# Reading a nanobody interface with a restriction endonuclease

The target is a restriction endonuclease from a Phycisphaerae bacterium, or possibly one domain of it: MLSFFNNIVQALYNQQLAASIWTDSVWSNIAALFANNVGLVGEQFLQHILTTAGVEGHIHGVPGQPGDGNIRGYPVEVKTARQGNHSPSFQHELGATPWGADYLAFLDISPTEVYLTLFPNIDEPTYTSSNPRFPLYPNKSITHRAQGAGHYKFDTNVAINNIKVASGNTLRITNETTPEQIRSYIDSVIPPIA

The starting binder is a nanobody: QVQLQESGGGLVQAGGSLRLSCVASGRNFFMAVAVWFRQAPGKERKFVAAIIGRRPFYAESVKGRFTISRDNAKNTVHLQMNSLKPEDTAVYYCHSYRGRTKQDYWGKGTQVTVSS

Predicted structure:
Amino acid sequence: MLSFFNNIVQALYNQQLAASIWTDSVWSNIAALFANNVGLVGEQFLQHILTTAGVEGHIHGVPGQPGDGNIRGYPVEVKTARQGNHSPSFQHELGATPWGADYLAFLDISPTEVYLTLFPNIDEPTYTSSNPRFPLYPNKSITHRAQGAGHYKFDTNVAINNIKVASGNTLRITNETTPEQIRSYIDSVIPPIA
Amino acid sequence: QVQLQESGGGLVQAGGSLRLSCVASGRNFFMAVAVWFRQAPGKERKFVAAIIGRRPFYAESVKGRFTISRDNAKNTVHLQMNSLKPEDTAVYYCHSYRGRTKQDYWGKGTQVTVSS
């Protein structure tokens, strides 16, 4: 009885591995991390990014405190996503509005690349009659959903492409990325305190 | 404590140009979100242009004529208005919004008058 049960488990697990975009990635283990640990990867890497760029800030999620830290004295919320298996997109769930931060920091992880997007905390209805969406997530809005968890959710899939990186909205992070490139990106959204 | 101050309004002939400025002052306040609205006499306040982080947005009626820009070092946002028309006559208001606290900040406005 239980040998057959184990054979079913193993067969489905092997199918999952064969279909995974992560199988040949140098950081393939991120696909097996619990969601909280994926969040910690993003937070710890963002702290390393700030330190490397000489940018004042501290990123360390402390349960029960607003935001996940600060950059130059501004509270930030850090959201980390792994790429989905069937598209070059990243899904993020945001908490209740107003978010307890002045900025959102998105860490988006593909099998080969890491992306940083810094975005001011906004409330869509306040700012546009013709462009009611987050600029990084066209045709999406902050979506309120029924409780279960007591959260409001921004439910989006965002494709990152060379146009978004070239426009300076998103920083592509590679082994060639310099401290100056990181600092210039951060300065463009969260400038140094005068 | 946070204050926004517009400047650069005035009287100009149709086809002319003006450059509006909005300076934010206040402790620990960077104007990461800046919006220009305008209000003609007897009309509702209307969206003109916004800059959110690095991204500009424009009302359809001003696309190609107006350009919004930011000087982060001076905590200042500019609205370059070219090819002005009489229908651009309004009081222009600078607005910023802090999403964390849902606080609105408004300037007192600057008058723009475009004569035919």

Numbering is sequential along each chain and follows no antibody scheme. The target site has a largely hydrophobic center at Phe119, Pro120 and Ile122, acidic groups at Asp102 and Asp123, and a polar loop at Gly168 and Asn169. The nanobody meets it mainly through its binding loops, CDR1, CDR2 and CDR3.

All structures and binding outcomes here are computed, and none is measured. Each variant is compared with the current lead, the best design up to that point.

## 1. R100N

Q: What happens when Arg100 in the binder's CDR3 becomes a shorter, neutral asparagine?

A: Predicted binding is weaker. Arg100 forms a salt bridge with target Asp102 and rests against Pro75, Gly100 and Ala101, while the variant cannot be placed reliably. This leaves open whether the trouble is losing arginine or gaining asparagine.

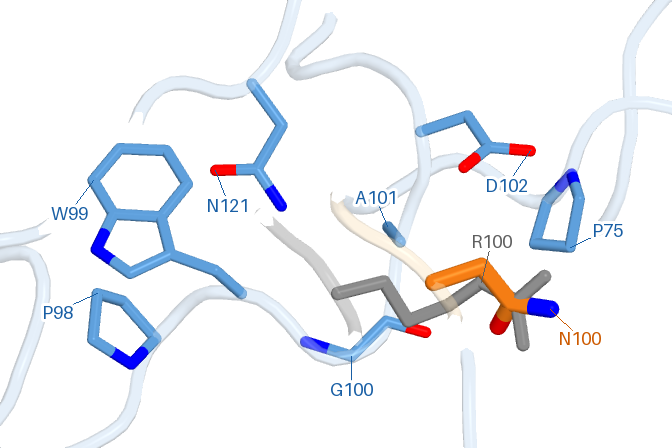
R100N near target Pro75 and Asp102, with the old side chain gray, the new one orange and target residues blue. The close-ups each come from a single predicted structure, whose polar contacts are dashed; only those that persist from model to model count as bonds in the text.

## 2. F29W

Q: How does CDR1 take a larger aromatic ring at position 29?

A: The variant is expected to be a much weaker binder. Phe29 only grazes target Tyr74, and no dependable arrangement emerges with tryptophan. The contacts do not explain the loss, though the phenylalanine may help shape its own loop.

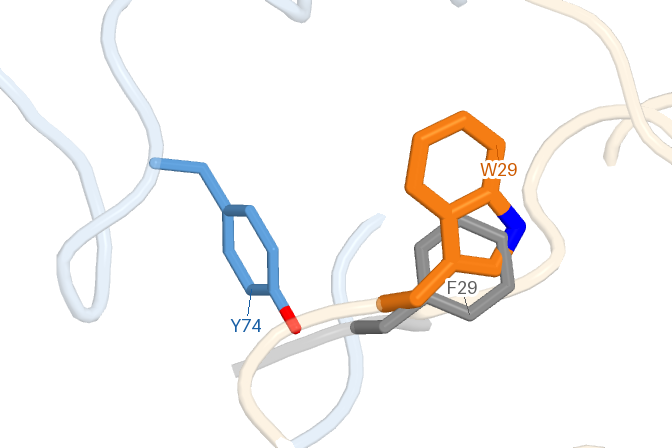
F29W overlaid on the earlier pose, beside target Tyr74.

## 3. N28G/R55F/P56I

Q: What follows from a glycine in CDR1 together with phenylalanine and isoleucine in CDR2?

A: The variant is predicted to bind more tightly and becomes the current lead, carrying all three swaps forward. Where Arg55 touches only target Asn169, Phe55 also reaches Thr117 and Phe119. Binder position 28 gives up a faint touch on target Tyr74, and position 56 has no stable contact before or after.

Elsewhere, binder Val33 meets target Pro120 and binder Arg54 adds contacts with target Ser167 and Asn169, while framework Asn72 leaves target Pro191. Aromatic packing is a plausible source of the gain, but no swap is tested alone.

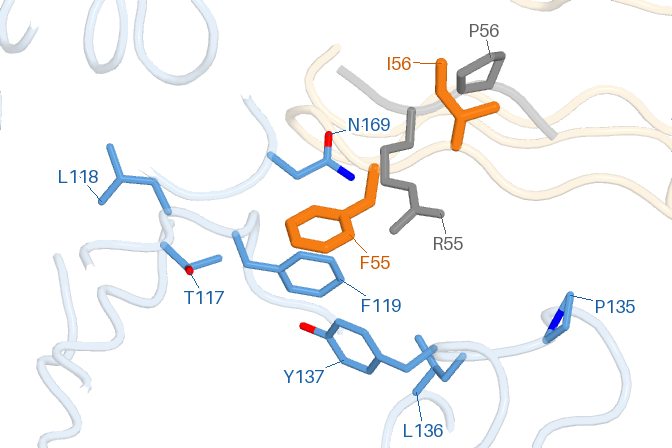
R55F/P56I with target Thr117, Phe119 and Asn169.

## 4. R54E/H95Y/R100Q

Q: What if a CDR2 charge is reversed while CDR3 takes tyrosine and glutamine?

A: This combination comes out far behind in the prediction, with no trustworthy placement. In the current lead, Arg54 hydrogen-bonds to target Ser188 and the backbone of Ser167 and Gly168. Binder His95 bonds to target Arg133, and Arg100 pairs with target Asp102. Glutamate cannot donate arginine's hydrogen bonds, although any of the swaps could contribute.

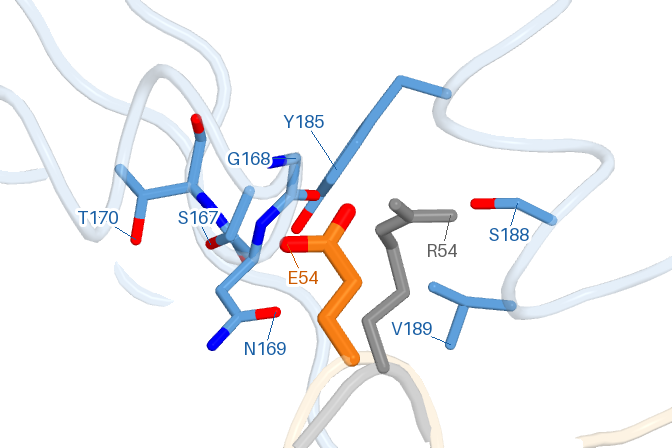
R54E overlaid on the earlier pose, near target Ser167, Gly168 and Ser188.

## 5. R54L

Q: How does leucine compare with arginine at CDR2 position 54?

A: The swap is predicted to be neutral, and the current lead keeps Arg54. Leucine loses the hydrogen bonds but still lies against target Asn169, Tyr185, Ser188 and Val189. This suggests that nonpolar packing can serve about as well here, and that positive charge is dispensable.

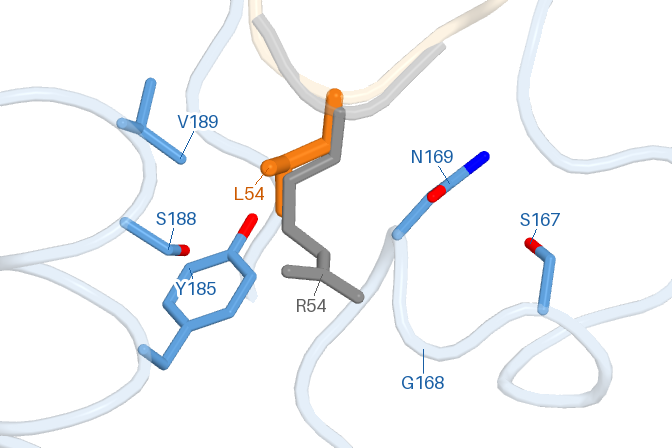
R54L beside target Asn169, Tyr185, Ser188 and Val189.

## 6. R54M/G99S/R100Q

Q: And methionine at that position, joined by serine and glutamine in CDR3?

A: Predicted binding is much weaker. Met54 retains some packing on target Gly168, Ser188 and Val189 but none of arginine's hydrogen bonds, and Gln100 lacks the salt bridge to target Asp102. Binder Ser99 gains hydrogen bonds to target Asn121 and the Trp99 backbone, so new bonds alone do not guarantee a better design.

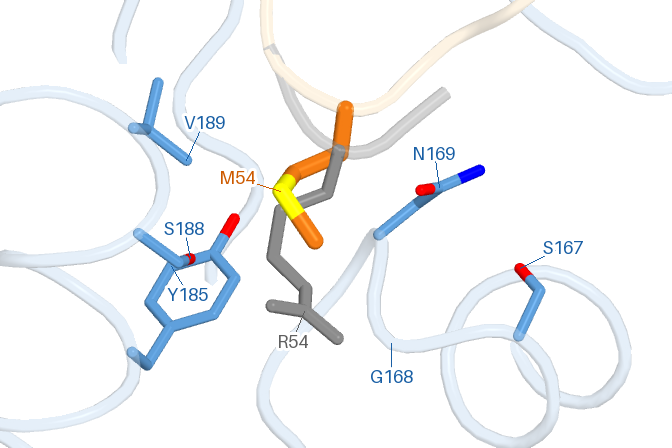
R54M beside target Gly168, Ser188 and Val189.

## 7. I52K

Q: What does lysine do in place of Ile52 in CDR2?

A: It is predicted to be strongly deleterious. Ile52 sits against target Phe119 and Pro120, and the lysine variant finds no convincing fit. Burying a charge on this hydrophobic patch probably costs favorable interactions with water and offers little in return.

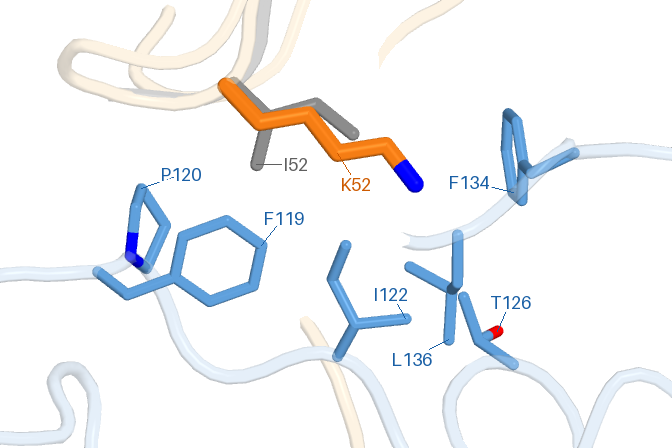
I52K overlaid on the earlier pose, with target Phe119, Pro120 and Ile122.

## 8. G53L

Q: Next door in CDR2, what comes of replacing glycine with leucine?

A: The variant is predicted to bind far more weakly, and its position on the target is uncertain. Gly53 just brushes target Pro120 and Val189. There may be no room for leucine, or the loop may need a backbone shape that glycine adopts more easily.

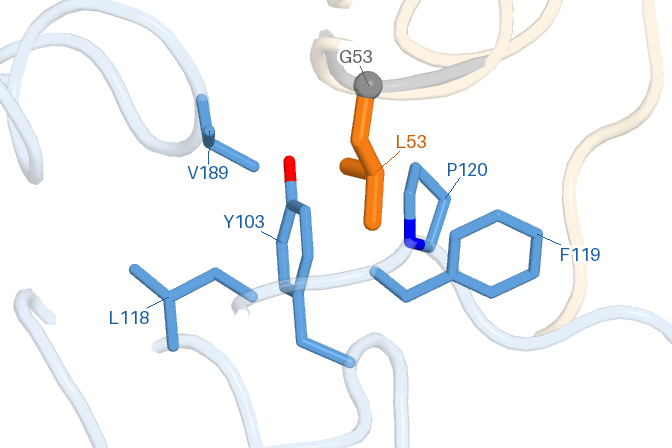
G53L overlaid on the earlier pose, near target Pro120 and Val189.

## 9. F55W/F57W/Y97N

Q: How do two tryptophans in CDR2 fare alongside an asparagine in CDR3?

A: They come out far behind in the prediction. In the current lead, Phe55 covers target Phe119, Phe57 touches target Leu136, and Tyr97 hydrogen-bonds to target Asp123. With no reliable structure for the variant, crowding by larger rings and loss of the tyrosine both remain possible causes.

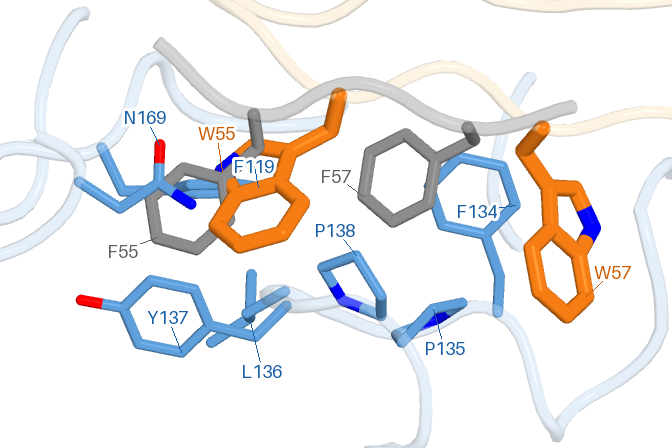
F55W/F57W with target Phe119, Phe134 and Leu136.

## 10. Y97R

Q: What is the effect of a positive charge at CDR3 position 97?

A: A much weaker binder is expected. Tyr97 both packs against target Asp123 and hydrogen-bonds to it. Arginine might seem a natural partner for that acid, yet the variant has no well-defined binding mode. The ring's shape may matter more than complementary charge.

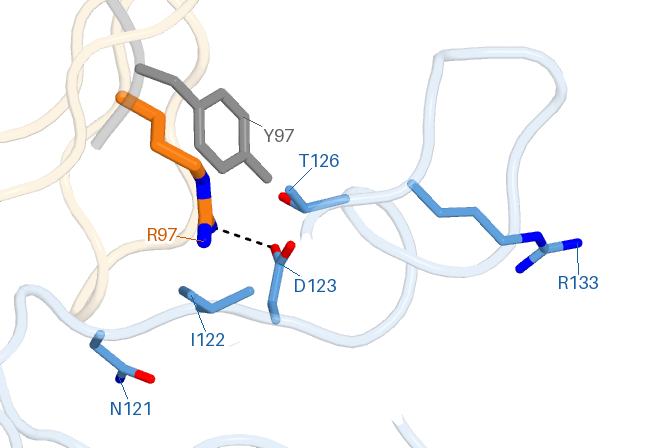
Y97R near target Asn121, Ile122 and Asp123.

## 11. K102G

Q: What if the binder's Lys102, in CDR3, loses its side chain?

A: Predicted binding becomes far weaker. The lysine leans on target Pro98, and the glycine variant cannot be positioned with confidence. Glycine removes that packing surface and may also loosen the loop.

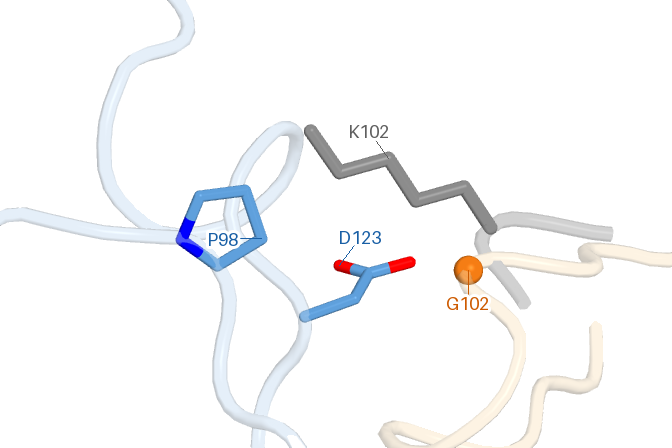
K102G with target Pro98 and Asp123.

## 12. F57Y/H95G/R100D

Q: How does tyrosine in CDR2 combine with glycine and aspartate in CDR3?

A: The set is predicted to be highly deleterious, and no credible complex emerges. It replaces the binder residues that contact target Leu136, Arg133 and Asp102. Aspartate at binder position 100 could repel target Asp102, but its effect cannot be separated from the others.

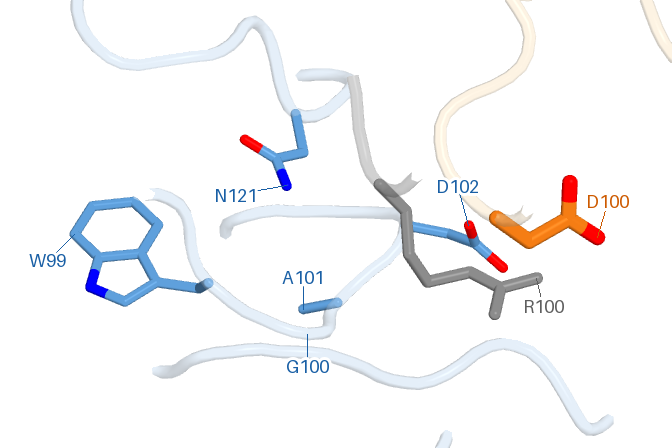
R100D overlaid on the earlier pose, beside target Gly100, Ala101 and Asp102.

## 13. V35A/F55K/G99S

Q: What results from one swap in each loop, to alanine, lysine and serine?

A: The variant is predicted to bind more weakly. Ala35 loses valine's contact with target Phe134, and Lys55 keeps target Phe119 but loses Thr117 and Asn169. Binder Ser99 adds a hydrogen bond to the backbone of target Asp123. Reduced packing may outweigh that bond, or serine may itself strain the loop.

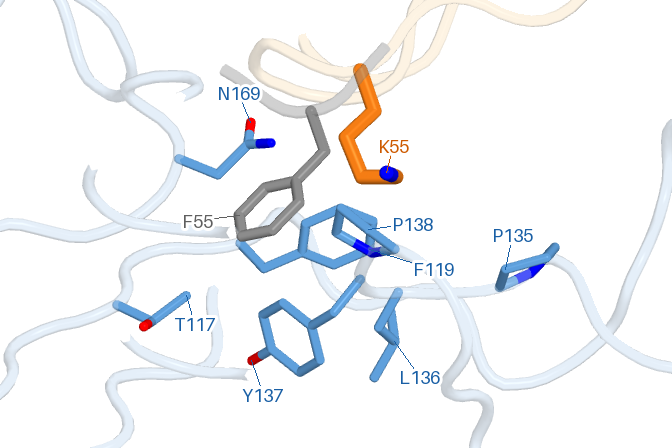
F55K near target Thr117, Phe119 and Asn169.

## 14. F57E/Y97R/R98K

Q: What happens when aromatics in CDR2 and CDR3 become charged, and binder Arg98 becomes lysine?

A: This variant is expected to be a far weaker binder, and its contacts are uncertain. The original side chains meet target Leu136, Asp123 and Asp102 respectively, the last through a salt bridge. Y97R is already strongly deleterious in the prediction by itself, so little can be learned about its companions.

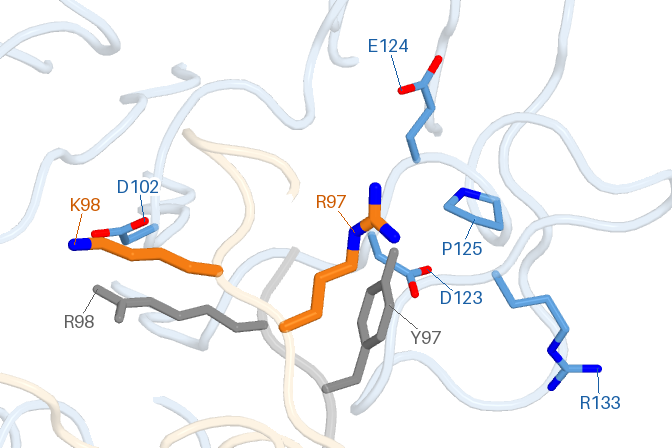
Y97R/R98K with target Asp102 and Asp123.

## 15. V35Y/R54L/Y97K

Q: How does R54L behave alongside tyrosine in CDR1 and lysine in CDR3?

A: The trio falls far behind in the prediction, without a settled placement. Since R54L alone is predicted to be neutral, suspicion falls on enlarging Val35, which touches target Phe134, or on removing the Tyr97 ring from target Asp123.

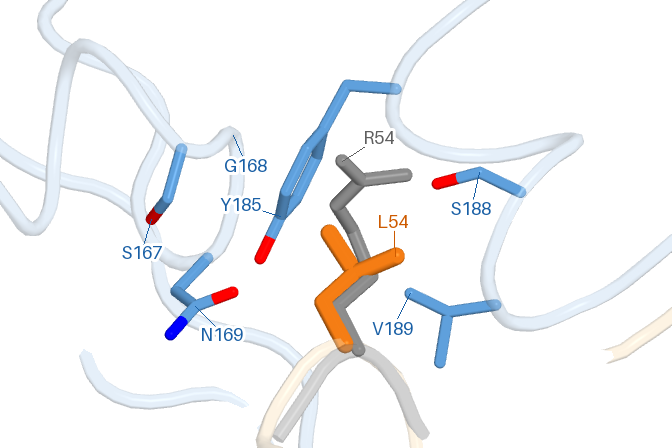
R54L overlaid on the earlier pose, near target Tyr185, Ser188 and Val189.

## 16. R100S

Q: What does a small serine do in place of Arg100 in CDR3?

A: The swap is predicted to be beneficial and joins the current lead. The salt bridge to target Asp102 gives way to hydrogen bonds from both the side chain and backbone of Ser100, which also touches target Pro75.

The binder shifts, bringing Val33 onto target Ile122 and Val35 onto target Thr126, while His95 replaces Tyr97 as hydrogen-bond partner of target Asp123. Serine's compact hydroxyl may permit a closer fit. Asparagine's poorer result, though in an earlier design, suggests that simply removing the charge is not enough.

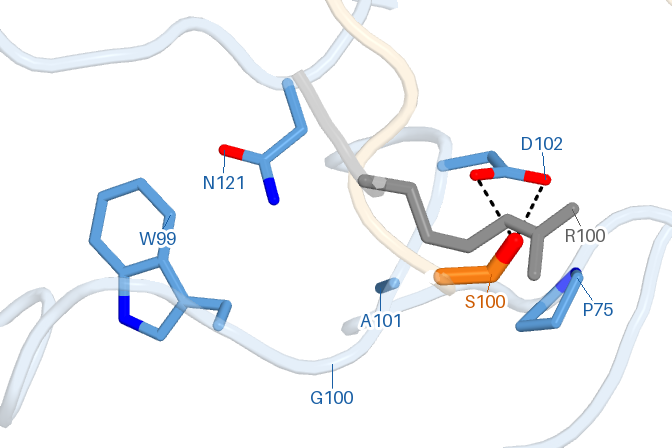
R100S beside target Pro75, Ala101 and Asp102.

## 17. Y97W/G99E/S100G

Q: What comes of placing tryptophan, glutamate and glycine together in CDR3?

A: Predicted binding is much weaker. Trp97 stays on target Ile122 and Asp123, and binder Gly100 keeps a backbone bond to target Asp102 but lacks serine's hydroxyl. Glu99 loses glycine's backbone bond to that acid and lies against target Asp123, where like charges may repel. CDR1 also loses some packing, so the cause may be shared.

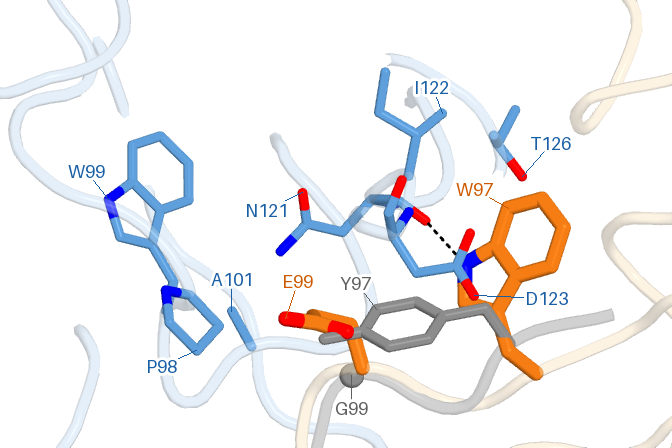
Y97W/G99E with target Asn121, Ile122 and Asp123.

## 18. Y97R/G99S/D104T

Q: How does CDR3 respond to arginine, serine and threonine at these positions?

A: The variant is predicted to bind far more weakly. Arg97 forms a salt bridge with target Asp123, and Thr104 removes a negative charge near that same acid. However, the binder shifts, and Val33, Val35 and Ile52 lose packing on target Ile122 or Thr126. Better charge matching apparently does not make up for the altered fit.

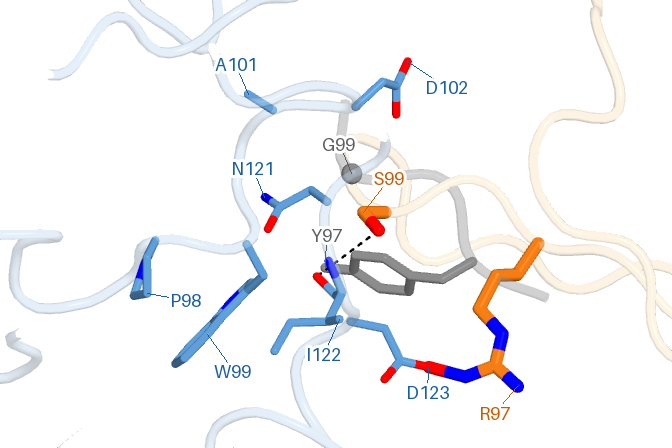
Y97R/G99S near target Asn121, Ile122 and Asp123.

## The resulting design

The best design overall is variant 16, which carries N28G/R55F/P56I/R100S: QVQLQESGGGLVQAGGSLRLSCVASGRGFFMAVAVWFRQAPGKERKFVAAIIGRFIFYAESVKGRFTISRDNAKNTVHLQMNSLKPEDTAVYYCHSYRGSTKQDYWGKGTQVTVSS

It comes out far ahead of the starting nanobody in the prediction, and its interface is modelled with moderate confidence.

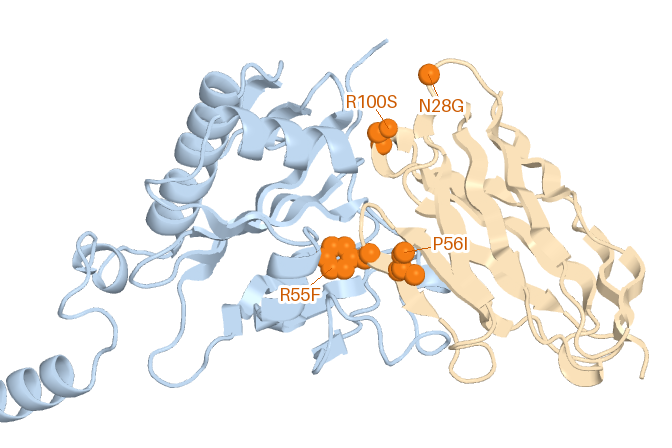
The whole final complex, with the target pale blue, the binder pale orange and side chains that differ from the start as orange spheres.

## What this target wants from a binder

The predictions favor hydrophobic cover for the target's Phe119, Pro120 and Ile122, supplied by binder Ala32, Val33, Ile52 and Phe55. Binder Phe57 extends that cover to target Phe134 and Pro135. Binder position 54 accepts arginine or leucine, both of which pack against target Tyr185, Ser188 and Val189.

In CDR3, they favor tyrosine at 97, lysine at 102 and a small hydrogen-bonding serine at 100, facing target Asp102. Binder Gly99 bonds to the same acid through its backbone and seems worth keeping, although it is only ever changed alongside other residues.

The predictions argue against lysine at binder position 52, extra bulk at 29 or 53, and glycine at 102. They also discourage trading the Tyr97 ring for a positive charge just because an acid lies nearby. On this surface, close packing and well-placed hydrogen bonds appear to count for more than added salt bridges.